Designing a minibinder against a Bragavirus tail fiber protein

How does a small helical protein hold on to a surface that is part oily and part charged? That is the problem posed by this site on a Bragavirus tail fiber protein, where leucines and a methionine lie among acidic, basic and neutral polar residues. Nonpolar groups gain from being covered, while polar groups need new partners if they are to give up water. All structures and binding outcomes here are computed, and none has been checked by experiment.

The target sequence, which may be one domain of the protein, is: MKLTEERKTKLNALIRTLLHNGKNEIVFKKKDNSVRVIRCTLDYDIIPTEYHPKQDDSKLLTEKETKTPSYIRVFDTEINAWRSIITENIISVNSMLYEEILRLV

The starting binder, 94 residues long, is: DERRERREEIVERLLRFRGQLIRAYDRARRRVERNPGNRDLRAILREAGELLDDFNDLLIRYLRRLIEIDEGDEELVDRYERLIRIIERARRNR

Structure prediction before any mutation:
Amino acid sequence: MKLTEERKTKLNALIRTLLHNGKNEIVFKKKDNSVRVIRCTLDYDIIPTEYHPKQDDSKLLTEKETKTPSYIRVFDTEINAWRSIITENIISVNSMLYEEILRLV
Amino acid sequence: DERRERREEIVERLLRFRGQLIRAYDRARRRVERNPGNRDLRAILREAGELLDDFNDLLIRYLRRLIEIDEGDEELVDRYERLIRIIERARRNR
């Protein structure tokens, strides 16, 4: 299912906003049709300091992003590592089905 | 009828999702209050507020559509109108 660029941007922002509030659950489907459940966050009060990204307000790179990526970076709290989740492979976020989330964007 | 129950079920799920967005916004606000000079925290709060506003707009539009569909059910219409008023008041008070 393909999303317009505007819907991709809103969907990415919506999920990231939820992830900034504590620990969250994402259920997604891998290419082999297996289902994966991860406990994840973007809440830097929970992410250990050594895993925080580099200072984002540094202007060393031109940050002109032309398109919203088709994935979202989340911190997996069970393995203490960053993961990339393909947004379109998401089944649910905090028990809200992907189809229900799509109605919001 | 079963179609009406499904519409009510969808409204309840949307209200629960709105609750998640409100809690994310409230947490972002409290984090900014505790560290008001942190630009990253202010950016997170700004984004959460914009998303909550966008979601509230969509929910109000959906509720107005349901009022048209269920216009003969005065109790349901009153409930949806109350919800719209609550959402609009909450936005003005942010």
């Amino acid at each position: 299912m393909k999303l317009t660029e505007e819907r991709k941007t809103k969907l990415n922002a919506l999920i990231r906003t939820l992830l900034h509030n504590g620990k969250n659950e994402i259920v997604f489907k891998k290419k082999d049709n297996s289902v994966r459940v991860i406990r994840c966050t973007l809440d830097y009060d929970i992410i250990p300091t050594e895993y925080h990204p580099k200072q984002d307000d540094s202007k060393l790179l031109t940050e002109k992003e032309t398109k919203t990526p088709s994935y979202i970076r989340v911190f997996d709290t069970e393995i203490n590592a960053w993961r990339s989740i393909i947004t379109e492979n998401i089944i649910s976020v905090n028990s809200m089905l992907y189809e229900e989330i799509l109605r919001l964007v | 009828d079963e179609r009406r129950e499904r519409r009510e079920e969808i409204v309840e799920r949307l209200l629960r999702f709105r609750g998640q967005l409100i809690r994310a916004y409230d947490r972002a606000r409290r984090r900014v209050e505790r560290n008001p000079g942190n630009r990253d925290l202010r950016a997170i709060l700004r984004e959460a507020g914009e998303l909550l506003d966008d979601f509230n707009d969509l929910l109000i539009r959906y509720l107005r559509r349901l009022i048209e569909i269920d216009e003969g059910d005065e109790e349901l219409v009153d409930r949806y109108e109350r919800l719209i008023r609550i959402i609009e008041r909450a936005r003005r008070n942010r």

Each mutant carries one mutation in the binder and is compared with the current lead, the best design up to that point. The first lead is the starting binder, which the modelling cannot place on the target with confidence.

Does L51F do anything to binding at all?

Result: Not really, it is predicted to be neutral. Position 51 is in the binder's second helix, and with either leucine or the larger phenylalanine the binder has no reliable placement. The starting design stays.

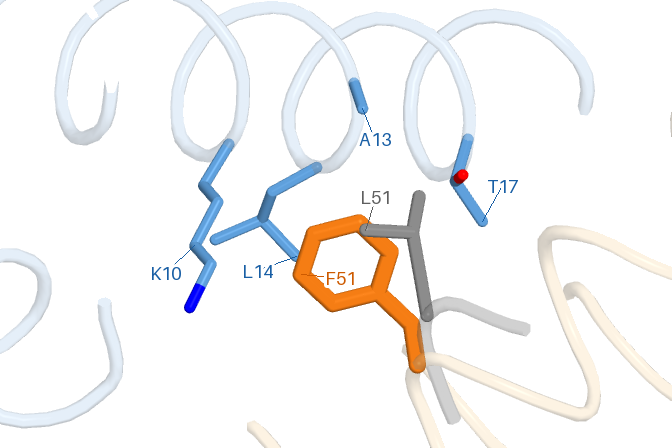
L51F near target Lys10, Ala13, Leu14 and Thr17, with the old side chain in gray, the new one in orange and target residues in blue. Here and below, any dashes link polar atoms that lie close in one sampled model; the text goes by what most predictions agree on, which may be fewer bonds.

Is E74A favourable or unfavourable for binding?

Result: Neither; it looks neutral in the prediction. Removing this negative charge from the binder's third helix leaves the docking just as uncertain, and the mutation is not kept.

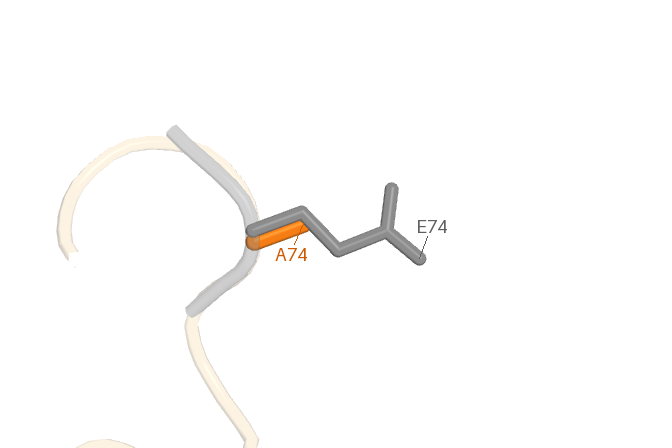
E74A, with the old binder laid onto the new pose and no target residue close enough to draw.

How does E47Y change binding to the target?

Result: It erodes predicted binding. An aromatic ring replaces an acid in the second helix, but neither version docks convincingly, so no contact can be blamed. The lead keeps Glu47.

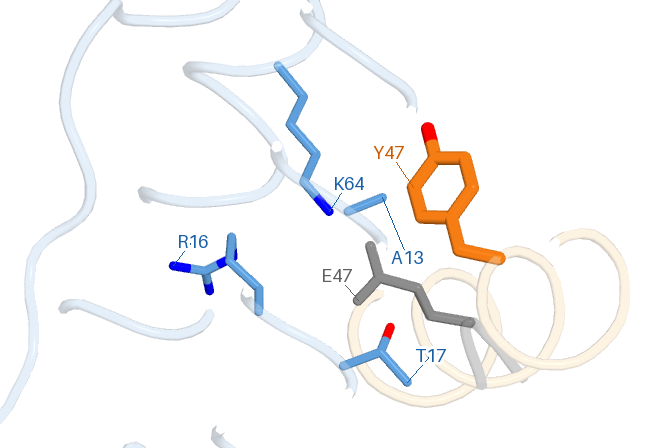
E47Y with target Ala13, Arg16, Thr17 and Lys64.

Would the R31Y mutant bind the target more weakly than the current lead, or more strongly?

Result: More weakly, the modelling suggests. The first helix loses a long, positively charged side chain, though with no dependable pose before or after, the cause is unclear. Arg31 stays.

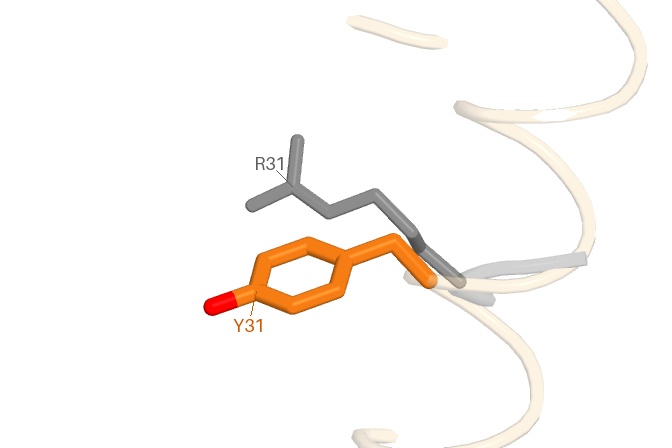
R31Y, with the old binder laid onto the new pose and no target residue within drawing range.

Does R23I reduce binding to the target?

Result: Yes, it is predicted to reduce it. This puts a branched, nonpolar side chain in place of another first-helix arginine. The binder's position remains unresolved, and the mutation is dropped.

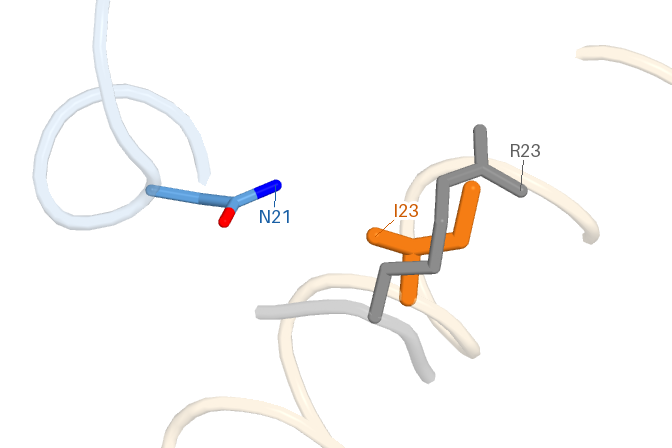
R23I beside target Asn21.

Does R23N reduce the binder's affinity for the target?

Result: Yes, predicted affinity seems to decrease. Polar asparagine, like isoleucine, falls short of arginine here. Length or charge may matter, but there are no trustworthy contacts to show it. Arg23 remains.

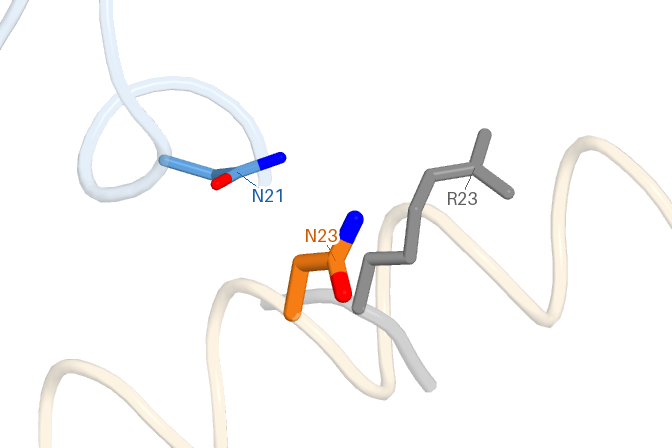
R23N beside target Asn21.

Does Q20N have any effect on binding?

Result: Yes, it weakens it in the model. The side chain, in the first helix, keeps its amide but is one carbon shorter. Neither form gives a settled complex to interpret, and the lead retains Gln20.

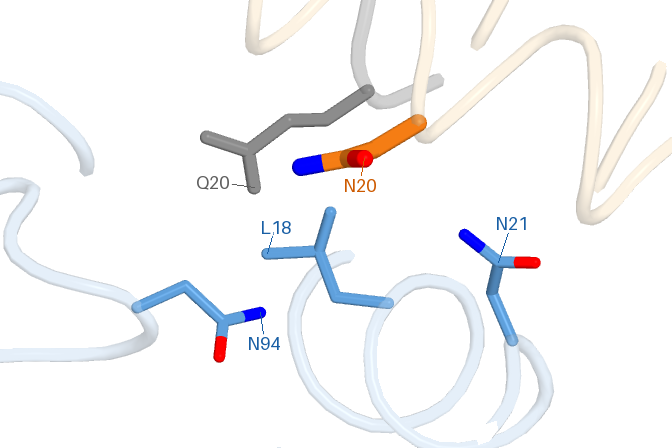
Q20N with target Leu18, Asn21 and Asn94.

Is D40R favourable or unfavourable for binding?

Result: Favourable, by prediction. With Asp40 in its second helix the binder has no clear docking position; with Arg40 it has one, and the arginine just grazes target Tyr44. So faint a contact explains little. However, that tyrosine lies between target Asp43 and Asp45, so trading a negative charge for a positive one may suit this acidic loop. D40R joins the lead.

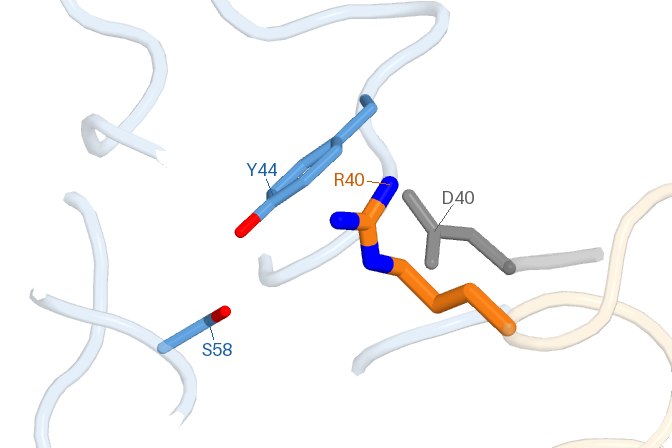
D40R with target Tyr44 and Ser58.

What does L14T do to binding?

Result: It boosts predicted binding greatly. Binder Leu14, in the first helix, rests against target Leu104, and the smaller Thr14 does too. The gains come elsewhere: binder Ala24 now sits against target Asn21, and binder Arg40 hydrogen bonds to the backbone of target Leu42. Perhaps less bulk lets the helices seat better along the site. L14T is carried forward.

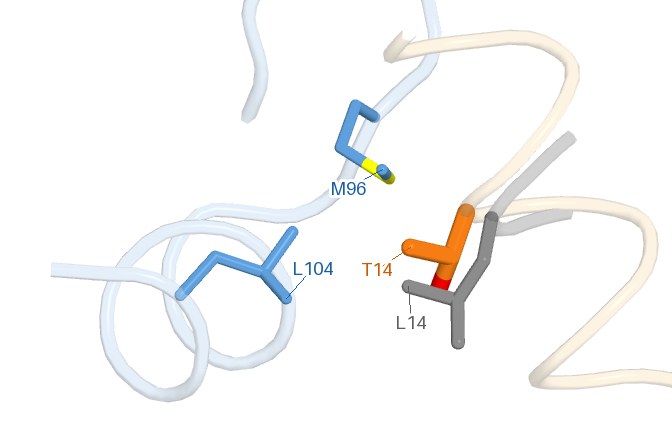
L14T with target Met96 and Leu104.

Would the R39K mutant bind more weakly than the current lead, or more strongly?

Result: Probably neither; the predictions are roughly equal. Neither arginine nor lysine makes a lasting target contact from this second-helix position, and the charge is preserved. The lead is unchanged.

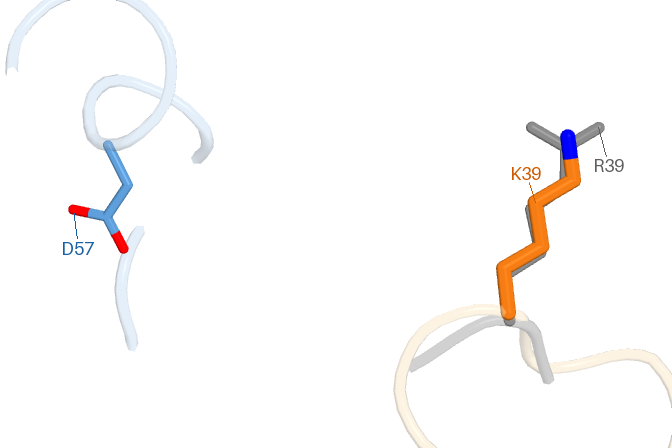
R39K with target Asp57.

Does A48L reduce binding to the target?

Result: Yes, computed binding falls. Ala48, in the second helix, only brushes target Thr17, whereas Leu48 presses on both Thr17 and Asn21, and the binder shifts. Binder Phe17 gains contact with target Glu100, binder Leu21 reaches target Met96, and the backbone of binder Ala24 hydrogen bonds to target Asn21. But Phe17 leaves target Leu14 and Leu18, and binder Gln20 loses its hydrogen bond to target Asn94. The added bulk seems to push the binder into a poorer fit, so Ala48 stays.

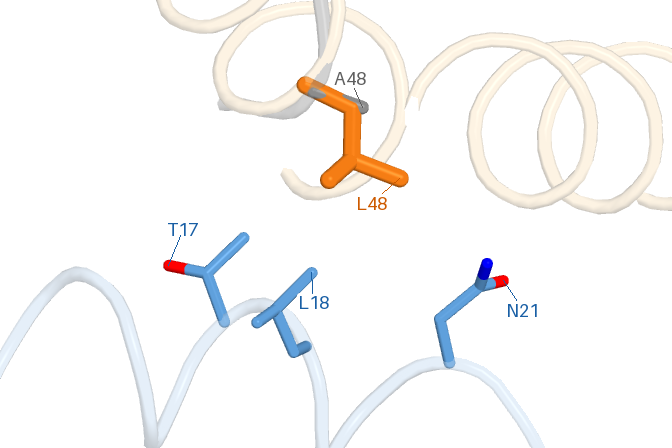
A48L with target Thr17, Leu18 and Asn21, the old binder laid onto the new pose.

Does E47D lower the binder's affinity for the target?

Result: Yes, affinity is expected to decrease. Binder Glu47 lies against target Ala13 and forms a salt bridge with target Arg16. Asp47 does neither and makes only glancing contact with target Thr17. Binder Arg31 and Arg40 also lose their hydrogen bonds to the backbone of target His20 and Leu42, respectively. The charge is the same, so reach is probably what is missing. Glu47 is retained.

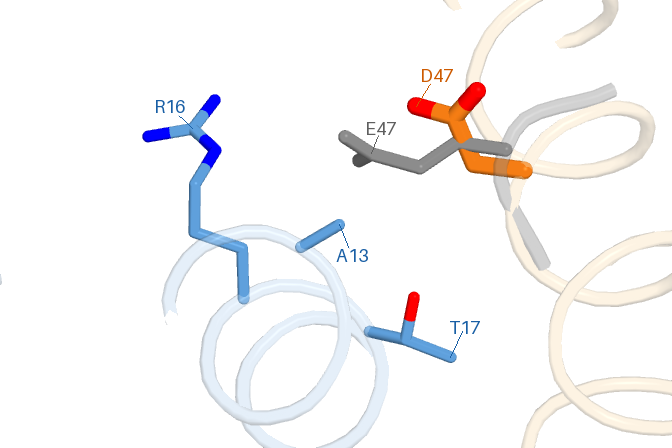
E47D with target Ala13, Arg16 and Thr17.

Does L51F, made now in the current lead, do anything to binding?

Result: Yes, it sharply weakens predicted binding. Binder Leu51 nestles against target Leu14 and Thr17, but with Phe51 the binder can no longer be placed reliably. The ring is probably too large for the space. The same mutation may have looked neutral earlier because the starting binder had no settled fit to lose. It is again left out.

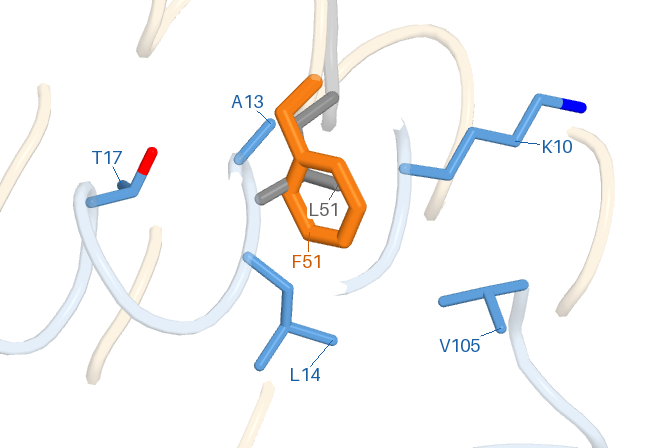
L51F with target Lys10, Ala13, Leu14, Thr17 and Val105.

Is A24Y favourable or unfavourable for binding?

Result: Strongly unfavourable in the prediction. Ala24, in the first helix, fits against target Thr17 and Asn21, and with Tyr24 the docking becomes uncertain. Where a methyl group already touches the target, there is likely no room for a ring. The lead keeps alanine.

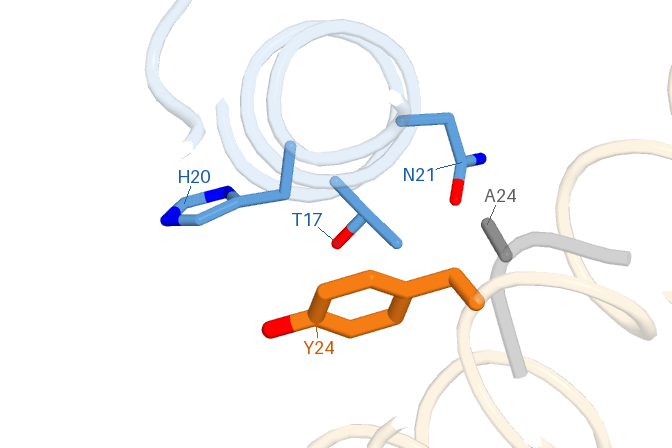
A24Y with target Thr17, His20 and Asn21.

How does E47W change binding?

Result: It erodes predicted binding severely. Tryptophan removes the acid that pairs with target Arg16 and adds bulk beside target Ala13, and no credible pose remains. Tyrosine, aspartate and tryptophan all fare worse than glutamate, suggesting that this position needs both negative charge and length. Glu47 stays.

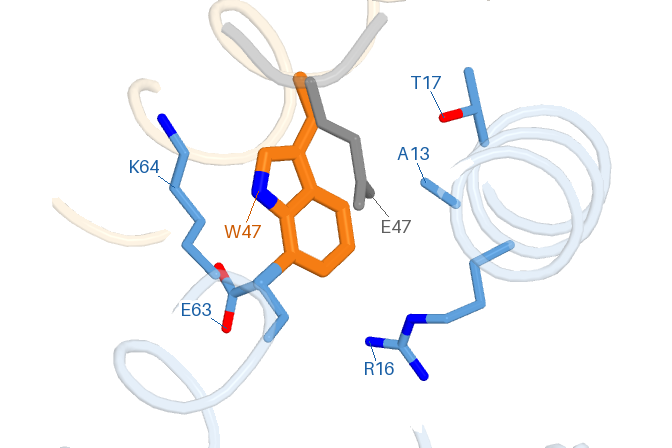
E47W with target Ala13, Arg16, Thr17, Glu63 and Lys64.

Would the Q20Y mutant bind more weakly than the current lead, or more strongly?

Result: Much more weakly, according to the model. Binder Gln20 hydrogen bonds to target Asn94, while the Tyr20 mutant has no well-defined placement. Since the shorter asparagine also loses ground, a flexible amide of glutamine's length appears to matter. The mutation is discarded.

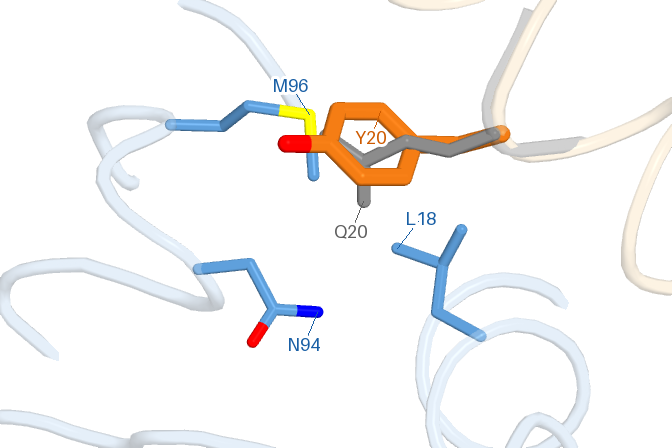
Q20Y with target Leu18, Asn94 and Met96.

Does L51T reduce binding to the target?

Result: No, it increases predicted binding by a wide margin. Binder Leu51 touches target Leu14 and Thr17, and Thr51 keeps only the Leu14 contact. Yet packing grows elsewhere: binder Thr14 meets target Met96, binder Leu21 meets target Leu14, and binder Glu47 lies against target Arg16. Together with L51F, this suggests a tight spot where a smaller side chain lets its neighbours approach. L51T enters the lead.

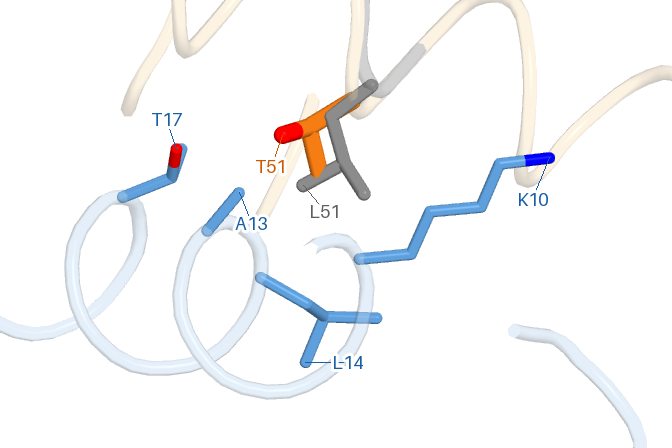
L51T with target Lys10, Ala13, Leu14 and Thr17.

Does L21A reduce the binder's affinity for the target?

Result: Yes, modelled affinity drops steeply. From the first helix, binder Leu21 covers target Leu14, Thr17 and Leu18, whereas Ala21 scarcely reaches Leu18. Binder Phe17 picks up target Leu104 and binder Asp54 packs against target Lys10, but binder Thr14 parts from target Met96 and binder Tyr62 from target Arg103. Trimming this side chain probably leaves a gap in the hydrophobic centre of the interface. Leu21 is kept.

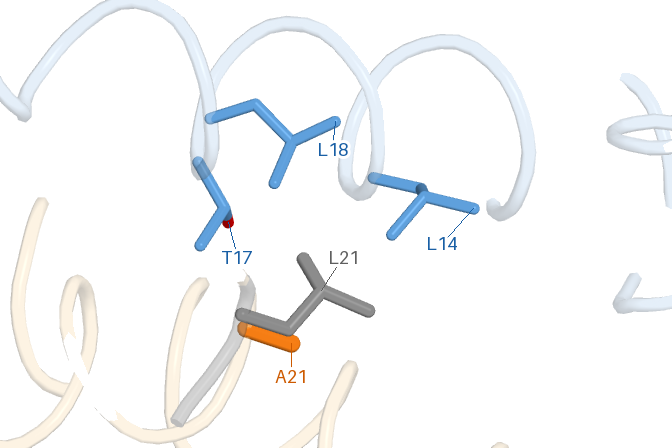
L21A with target Leu14, Thr17 and Leu18.

The best design overall combines D40R, L14T and L51T. It is predicted to bind far better than the starting binder, with a confidently modelled interface.

Its sequence is: DERRERREEIVERTLRFRGQLIRAYDRARRRVERNPGNRRLRAILREAGETLDDFNDLLIRYLRRLIEIDEGDEELVDRYERLIRIIERARRNR

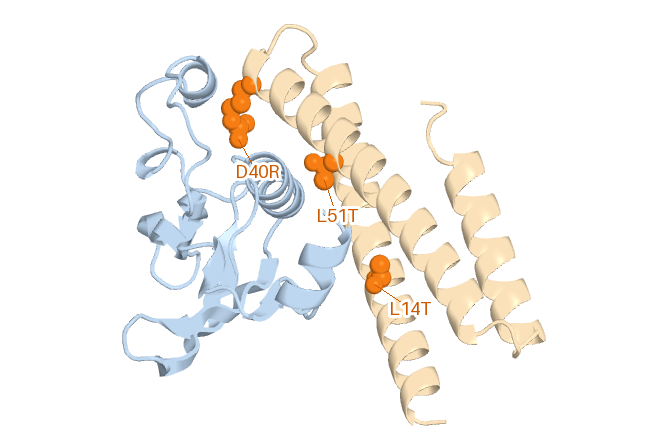
The final complex, with the target in pale blue, the binder in pale orange and side chains that differ from the start as orange spheres.

What, then, does this target want from a binder?

The predictions favour a hydrophobic centre supplied by the first two helices. Binder Leu21 covers target Leu14, Thr17 and Leu18, and binder Phe17 meets target Leu14, Leu18, Met96 and Ile101. Binder Phe55 and Leu58 extend the packing to target Leu104. Of these positions only 21 is tested, and it prefers leucine to alanine. Around them the predictions favour small side chains: threonine at binder positions 14 and 51, and alanine at 24 and 48, both against target Thr17.

At the rim, they favour polar side chains with enough reach. Binder Glu47 pairs with target Arg16, and binder Gln20 with target Asn94. Binder Arg27 and Arg31 form salt bridges with target Asp43 and Asp45, while binder Arg40 bonds to the backbone of the same loop. Untested salt bridges also join binder Arg13 to target Glu100 and binder Asp54 to target Lys10.

The changes to avoid, on these predictions, are aromatic rings at binder positions 20, 24, 31, 47 and 51, extra bulk at 48, shortening Gln20, Leu21 or Glu47, and replacing Arg23 with isoleucine or asparagine. What the models favour is a close overall fit, even where an individual side chain touches less of the target.